# Binder mutations against a Spirochaetia VRR-NUC domain-containing protein

The target is a VRR-NUC domain-containing protein from Spirochaetia.

Target sequence: MEASFEGFTEEQKEEYKRCARLVHQAFLRAEPISGGFRLYLNAGRPSTDAPVSQVDGRTDFLLTKQDLQSFARLEMKACPFLTLTPAEKQETLILDMVESPEAQGFLQSHLKSYGYL

Starting minibinder sequence: APLAYLFPIFELGKVEKKGEKVQFKIMRAFSSFFAESIEEPDENFEKELKKLKDDLFKDVKKEIKDKKLIKKYKKALDKMEKEQKKLIKQFNQ

Folding the sequences together gives this model.
């Protein structure tokens, strides 16, 4: 049960690149939650104040909830042992990632093999 | 970025609150590197990824003094490098 891009079409890879760039630009912080992690993301703004579209002509630098949903779907395809749940909280987007029940024990065994526990 | 390569640092953060600043730096750096590597493929990315990991480990040693904890960060970084390298190769093939 490992992450993999096998089975991605070229269209899915291009959509994933677009969405991943937006999530990366919007990333603020992460915190632990029960069973996983929560990512906090800027809604509709780049991670900097600089207008990215003026610098390189791009028009898709703003993360929308729809983009985050697309990212979560594709990320879960690549990481089938995770459940990614997008949400919106005031002016930020939230991405919760939680170990699925069928993956219970995989992460613990993995962490033990690397000495985290 | 597939979130799997972030898991080692996320799981360390669940049990260890010391080093939160460097944990953020590690997560942002690996996410940025993955995003750039799939956007602009570079056959020399493995060397650059190793350099990134080594530089981040220097930052860990600046913030963290507990030798046992430093070893945990080293293991997390090595795992993150291995997983991200595999995924970048798969994506760009």
């Amino acid at each position: 049960m490992e992450a993999s891009f096998e089975g991605f079409t070229e269209e899915q890879k291009e959509e994933y690149k677009r969405c991943a760039r937006l999530v990366h630009q919007a990333f603020l912080r992460a915190e632990p939650i029960s069973g996983g992690f929560r990512l906090y993301l800027n809604a509709g703004r780049p991670s900097t104040d600089a207008p990215v579209s003026q610098v390189d002509g791009r028009t898709d630098f703003l993360l929308t909830k729809q983009d985050l949903q697309s990212f979560a779907r594709l990320e879960m395809k690549a990481c089938p042992f995770l459940t990614l749940t997008p949400a919106e909280k005031q002016e930020t987007l939230i991405l919760d990632m939680v170990e699925s029940p069928e993956a219970q024990g995989f992460l613990q065994s993995h962490l033990k093999s690397y000495g985290y526990l | 970025a597939p979130l799997a390569y972030l898991f080692p640092i996320f799981e360390l953060g669940k049990v260890e609150k010391k080093g939160e600043k460097v944990q953020f730096k590690i997560m942002r750096a690996f996410s940025s590197f993955f995003a750039e590597s799939i956007e602009e493929p570079d056959e020399n990315f493995e060397k650059e990824l190793k350099k990134l990991k080594d530089d981040l480990f220097k930052d860990v040693k600046k913030e963290i003094k507990d030798k046992k904890l430093i070893k945990k960060y080293k293991k997390a970084l090595d795992k993150m490098e291995k997983e991200q390298k595999k995924l970048i190769k798969q994506f760009n093939q």

All structures and binding outcomes here are computed predictions, not experimental measurements.

## Trial 1

The mutation is L to K at position 87, in the binder's fourth helix, where leucine rests against target A3 and F5. With lysine in place, predicted binding is far weaker than for the starting sequence, which remains the working design. No reliable pose emerges, probably because a charge is costly to bury against these nonpolar residues.

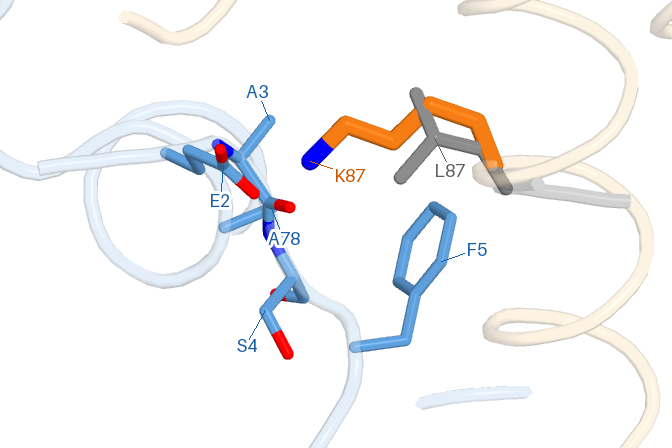
L to K at position 87, overlaid on the earlier pose near target A3 and F5, with the old side chain gray, the new one orange and target residues blue. In every panel, a dashed line is a polar contact in that particular model; the text follows the consensus of the predictions, so the two can differ.

## Trial 2

In the second helix, I to K at position 38 replaces a side chain lying against target Y16 and K17. All told, the variant is predicted to bind much more weakly, and it is dropped. It cannot be placed with confidence. Lysine likely sacrifices nonpolar packing while bringing a like charge near target K17.

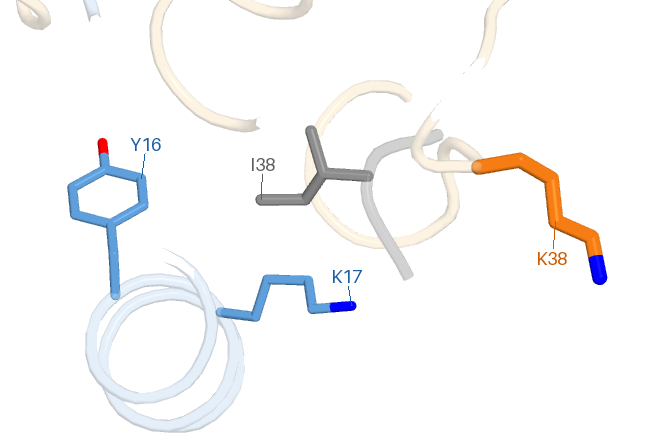
I to K at position 38, overlaid on the earlier pose beside target Y16 and K17.

## Trial 3

K to I at position 14 alters a first-helix residue that touches target P32 and F37. As far as predicted binding goes, the mutation is beneficial, and it enters the working design. Isoleucine makes no consistent contact itself, but the binder shifts, bringing its F7 against target G36 and F37 and its F24 against target A30. The gain may come from this repositioning.

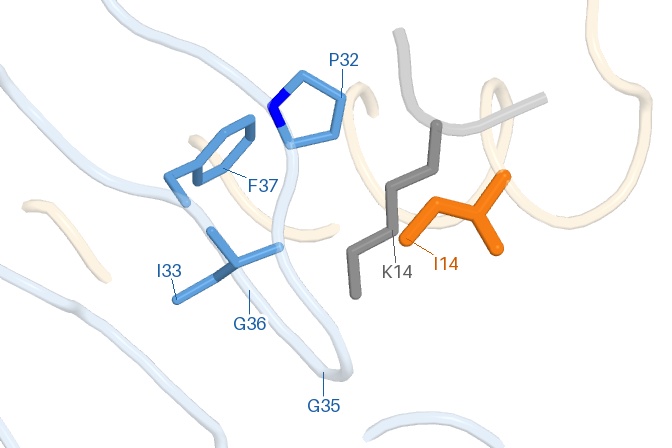
K to I at position 14, with target P32, G36 and F37.

## Trial 4

This trial pairs I to M at position 14 with Q to L at position 90. Binder I14 has no regular partner, while Q90, in the fourth helix, hydrogen-bonds to target S4 and the F5 backbone and leans on F5. With both in place, modelled binding is far weaker than for the working design, and neither is kept. No dependable pose is found. Leucine's inability to make those hydrogen bonds is a plausible cause, though methionine may contribute.

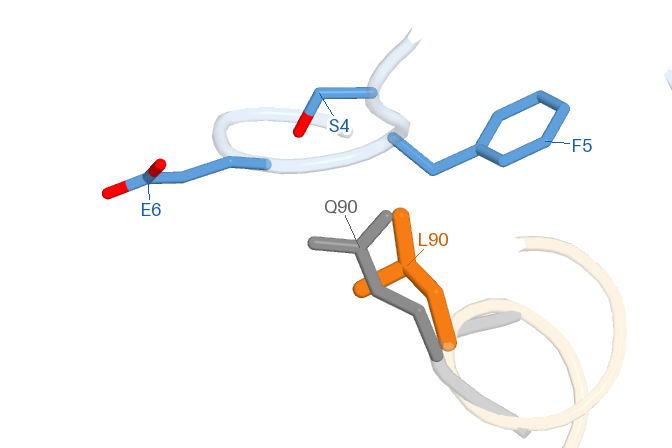
Q to L at position 90, overlaid on the earlier pose near target S4, F5 and E6.

## Trial 5

I to W at position 38 again replaces the isoleucine contacting target Y16 and K17. Overall, the variant is expected to bind far more weakly and is set aside. Its placement is uncertain. Since both lysine and tryptophan fare poorly, the site seems to need a nonpolar side chain of moderate size.

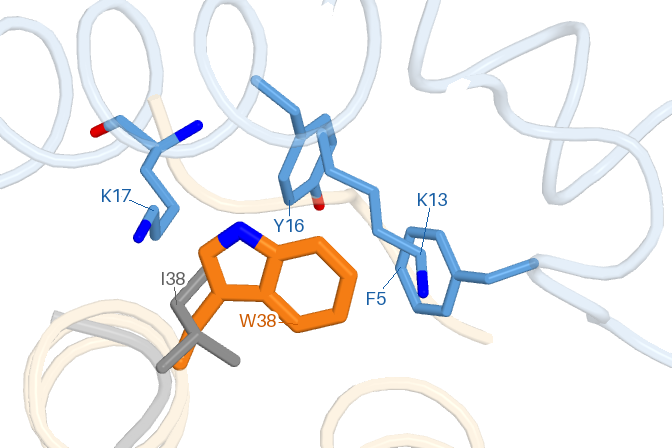
I to W at position 38, overlaid on the earlier pose among target F5, K13, Y16 and K17.

## Trial 6

The mutations are A to G at position 4 and F to E at position 7. Binder A4, in the opening loop, touches target C79 and F81; F7, in the first helix, sits among target G36, F37, L82, M97, V98 and F106. For predicted binding, the pair is highly detrimental and is discarded. No credible complex results. Burying glutamate in a hydrophobic pocket is the likelier problem, but glycine could also loosen the loop.

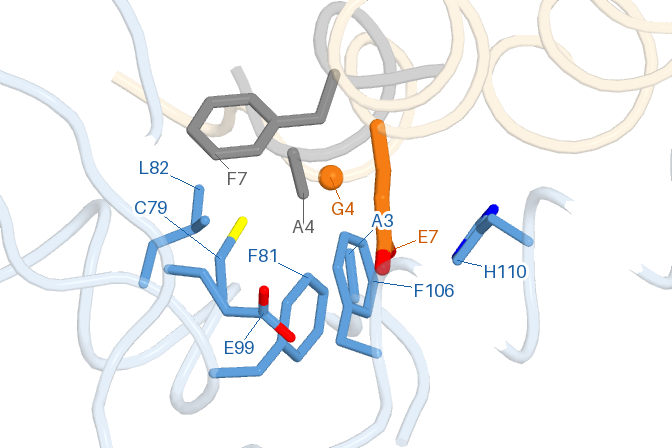
A to G at position 4 and F to E at position 7, overlaid on the earlier pose near target C79, F81, L82 and F106.

## Trial 7

K to A at position 86 replaces a fourth-helix lysine that forms a salt bridge with target E2. With alanine in place, computed binding is about the same, and the working design stands. Alanine has no lasting contact, suggesting that the bridge adds little, as is common for ion pairs exposed to water.

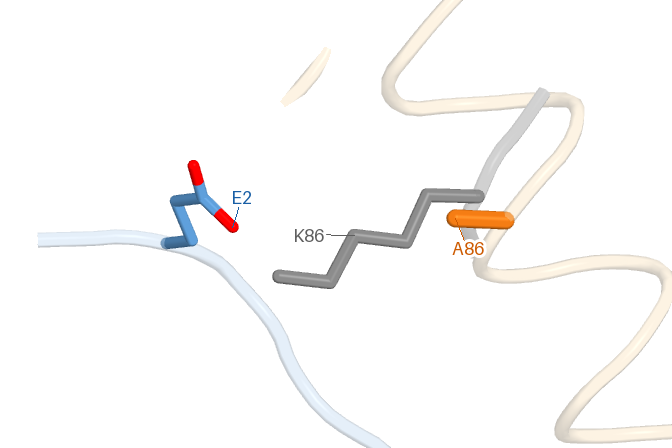
K to A at position 86, beside target E2.

## Trial 8

The fourth helix takes A to V at position 76 and L to T at position 87, where the old residues touch target Y114 and target A3 and F5, respectively. All told, the variant is predicted to bind about as well, and it is not adopted. Valine only grazes Y114, and threonine keeps F5 but loses A3. Binder Q90 trades its hydrogen bond to target S4 for packing, while binder L3 and F7 stop packing against target E75 and G36, respectively. Position 87 appears to tolerate a smaller, uncharged residue.

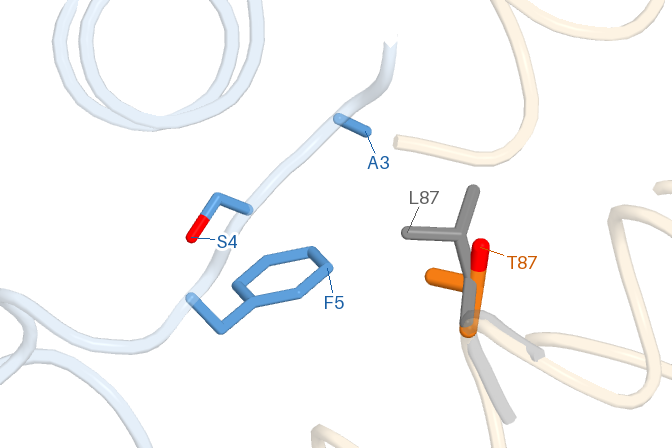
L to T at position 87, with target A3, S4 and F5.

## Trial 9

K to E at position 79 reverses a fourth-helix charge lying against target Y114. As far as modelled binding goes, the mutation is neutral and is not retained. Glutamate still meets Y114, and a few packing contacts come and go elsewhere. The contact probably depends on the side chain's carbon stem more than its charge.

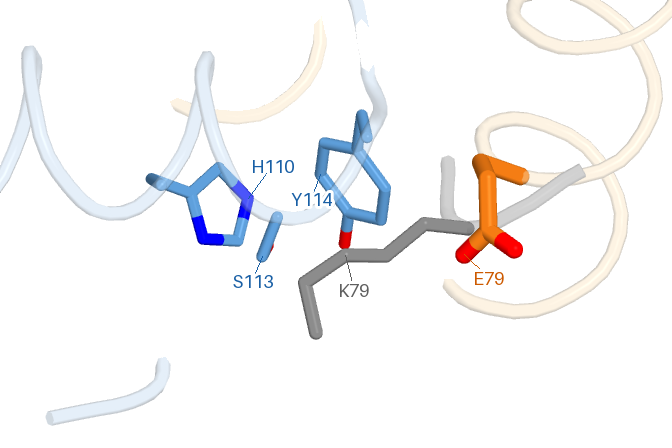
K to E at position 79, near target H110, S113 and Y114.

## Trial 10

K to E at position 72 accompanies L to E at position 87, both in the fourth helix. The lysine touches target Y116, and the leucine target A3 and F5. With both glutamates in place, predicted binding is far weaker, so the working design is unchanged. The pose is unresolved. An intolerance of charge at position 87 would fit trials 1 and 8, although position 72 may share responsibility.

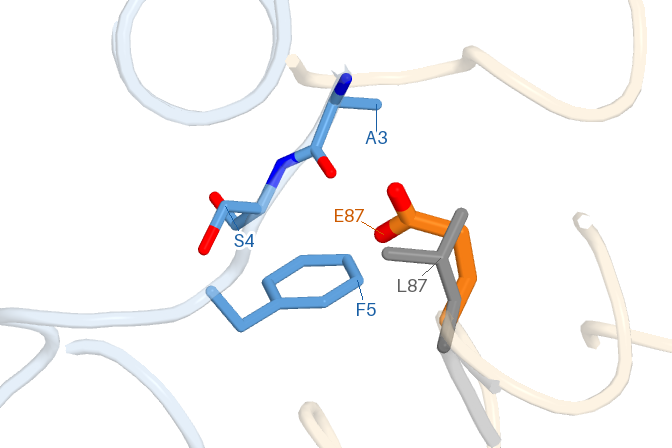
L to E at position 87, overlaid on the earlier pose near target A3, S4 and F5.

## Trial 11

In the opening loop, P to L at position 2 replaces a residue that only brushes target Y16 and E75. Overall, the variant is predicted to bind more strongly and becomes the working design. Leucine nestles against target A20 and F71 and makes backbone hydrogen bonds to Y16 and E75, although binder L3 loses packing with target E75, and binder F7 with target F37. Leucine likely helps through its longer nonpolar reach and the backbone NH that proline lacks.

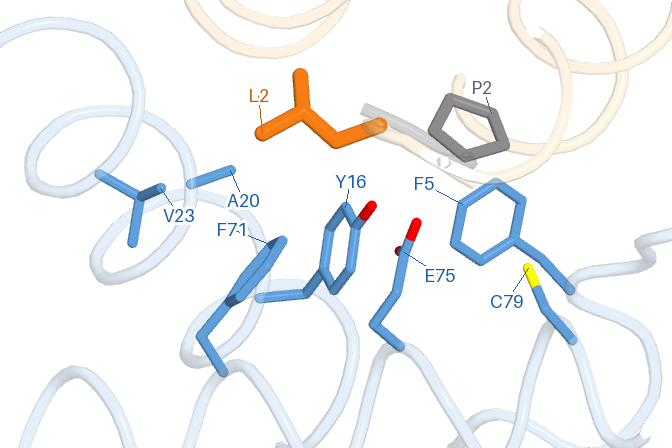
P to L at position 2, among target Y16, A20, F71 and E75.

## Trial 12

Q to K at position 90 replaces the glutamine hydrogen-bonded to target S4 and the F5 backbone. For computed binding, the mutation is detrimental and is rejected. Lysine instead forms a salt bridge with target E2 and a hydrogen bond to the A3 backbone. The binder shifts, losing backbone hydrogen bonds from its L2 to target Y16 and from its L3 to target E75. Glutamine apparently helps hold an alignment that is worth more than the new ion pair.

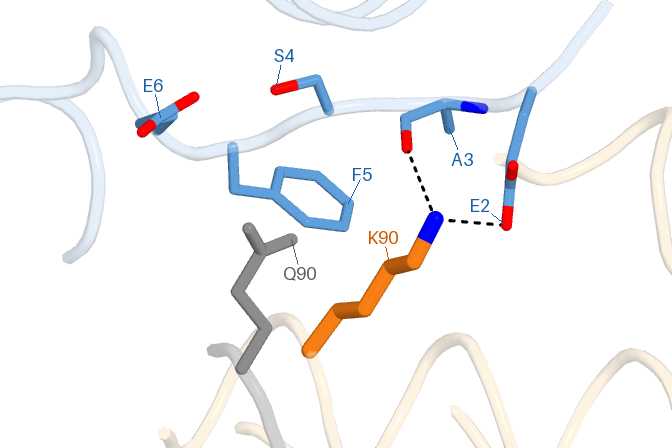
Q to K at position 90, alongside target E2, A3, S4 and F5.

## Trial 13

This trial combines I to K at position 14 with A to L at position 35. Binder I14 now touches target F37, and A35, in the second helix, touches target H24. With both in place, predicted binding is far stronger, and both join the working design. Leucine spans target A20, R21 and H24, while lysine contacts target P32 and F37. Among other rearrangements, binder F7 and E11 regain target F37. Fuller coverage of the target helix by leucine is the likely benefit, since lysine was the poorer option in trial 3, but neither mutation is isolated here.

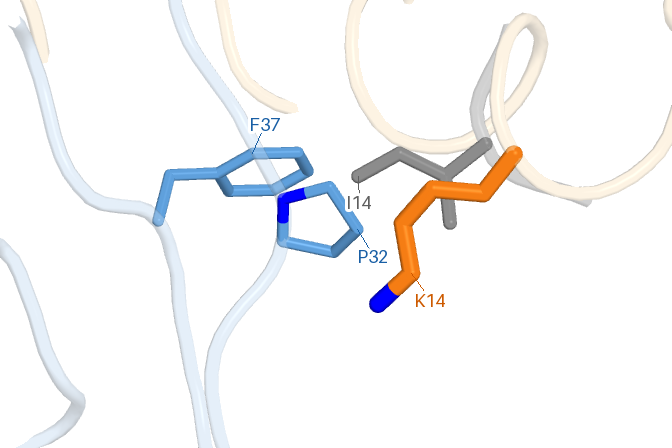
I to K at position 14, near target P32 and F37, with the old binder overlaid on the new pose.

## Trial 14

R to N at position 28 shortens a second-helix residue that lies against target H24 and hydrogen-bonds to its backbone and side chain. All told, the variant is expected to bind much as before, and arginine stays. Asparagine scarcely reaches H24, but binder S32 gains a hydrogen bond to it, which may compensate.

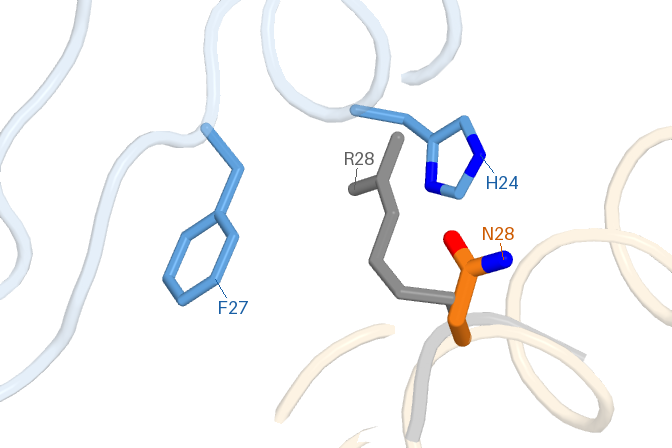
R to N at position 28, with target H24 and F27.

## Trial 15

The mutations are F to R at position 7 and L to K at position 35. The phenylalanine contacts target F37, L82, M97 and L107, and the leucine target A20, R21 and H24. As far as predicted binding goes, the pair is severely detrimental and is not kept. No trustworthy pose remains. Either could be responsible: arginine brings charge into a hydrophobic pocket, and lysine may repel target R21.

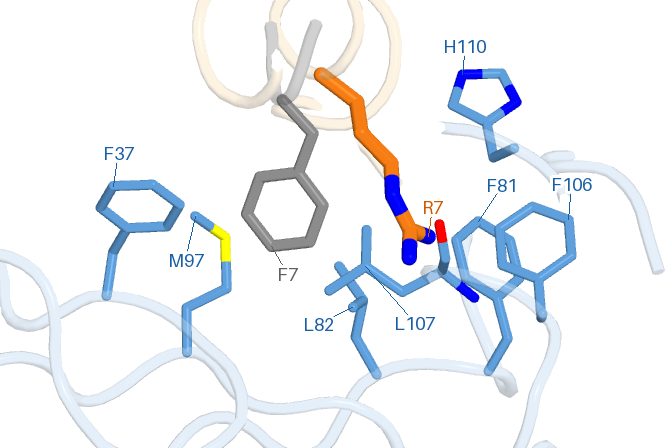
F to R at position 7, overlaid on the earlier pose among target F37, L82, M97 and L107.

## Trial 16

E to H at position 11 changes a first-helix residue touching target F37, L111 and Y116. With histidine in place, modelled binding is about the same, and the working design keeps glutamate. Histidine meets target L107 and L111, while binder K14 loses target F37. One set of contacts seems to substitute for the other.

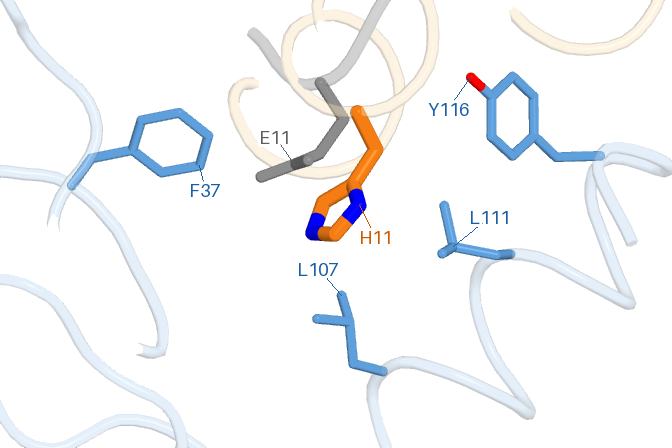
E to H at position 11, near target F37, L107, L111 and Y116.

## The final design and what the predictions favor

The best design comes from trial 13 and is predicted to bind far more strongly than the start. It carries P to L at position 2 and A to L at position 35, with position 14 back to lysine.

Final sequence: ALLAYLFPIFELGKVEKKGEKVQFKIMRAFSSFFLESIEEPDENFEKELKKLKDDLFKDVKKEIKDKKLIKKYKKALDKMEKEQKKLIKQFNQ

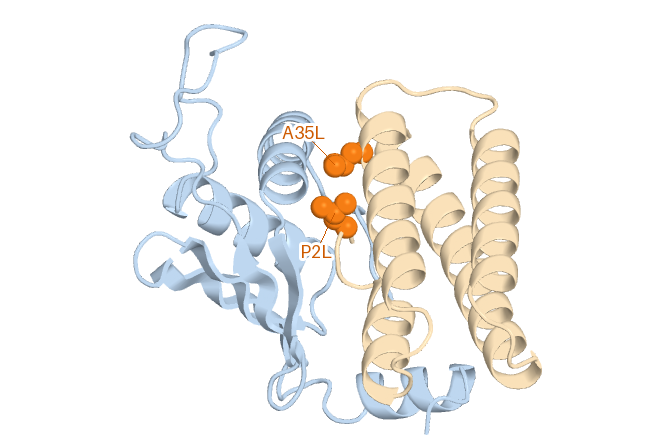
The final complex, with the target pale blue, the binder pale orange and side chains that differ from the start as orange spheres.

The predictions favor nonpolar packing at several sites. Binder L2 reaches target A20 and F71 while offering backbone hydrogen bonds, and the binder's aromatic F7 occupies the pocket of target F37, L82, M97 and L107. Medium-sized aliphatic residues at binder positions 35 and 38 suit the target helix from Y16 to H24. Beside target S4 and F5, the preference is for an uncharged residue at position 87 and a hydrogen-bonding glutamine at 90. The evidence for positions 7 and 35 comes only from paired mutations.

Binder positions 11, 28, 79 and 86 tolerate the substitutions tried, and the best residue at 14 remains unsettled. The predictions argue against charge at positions 38 and 87, and probably at 7 and 35, as well as against a bulky ring at 38 or giving up the glutamine at 90.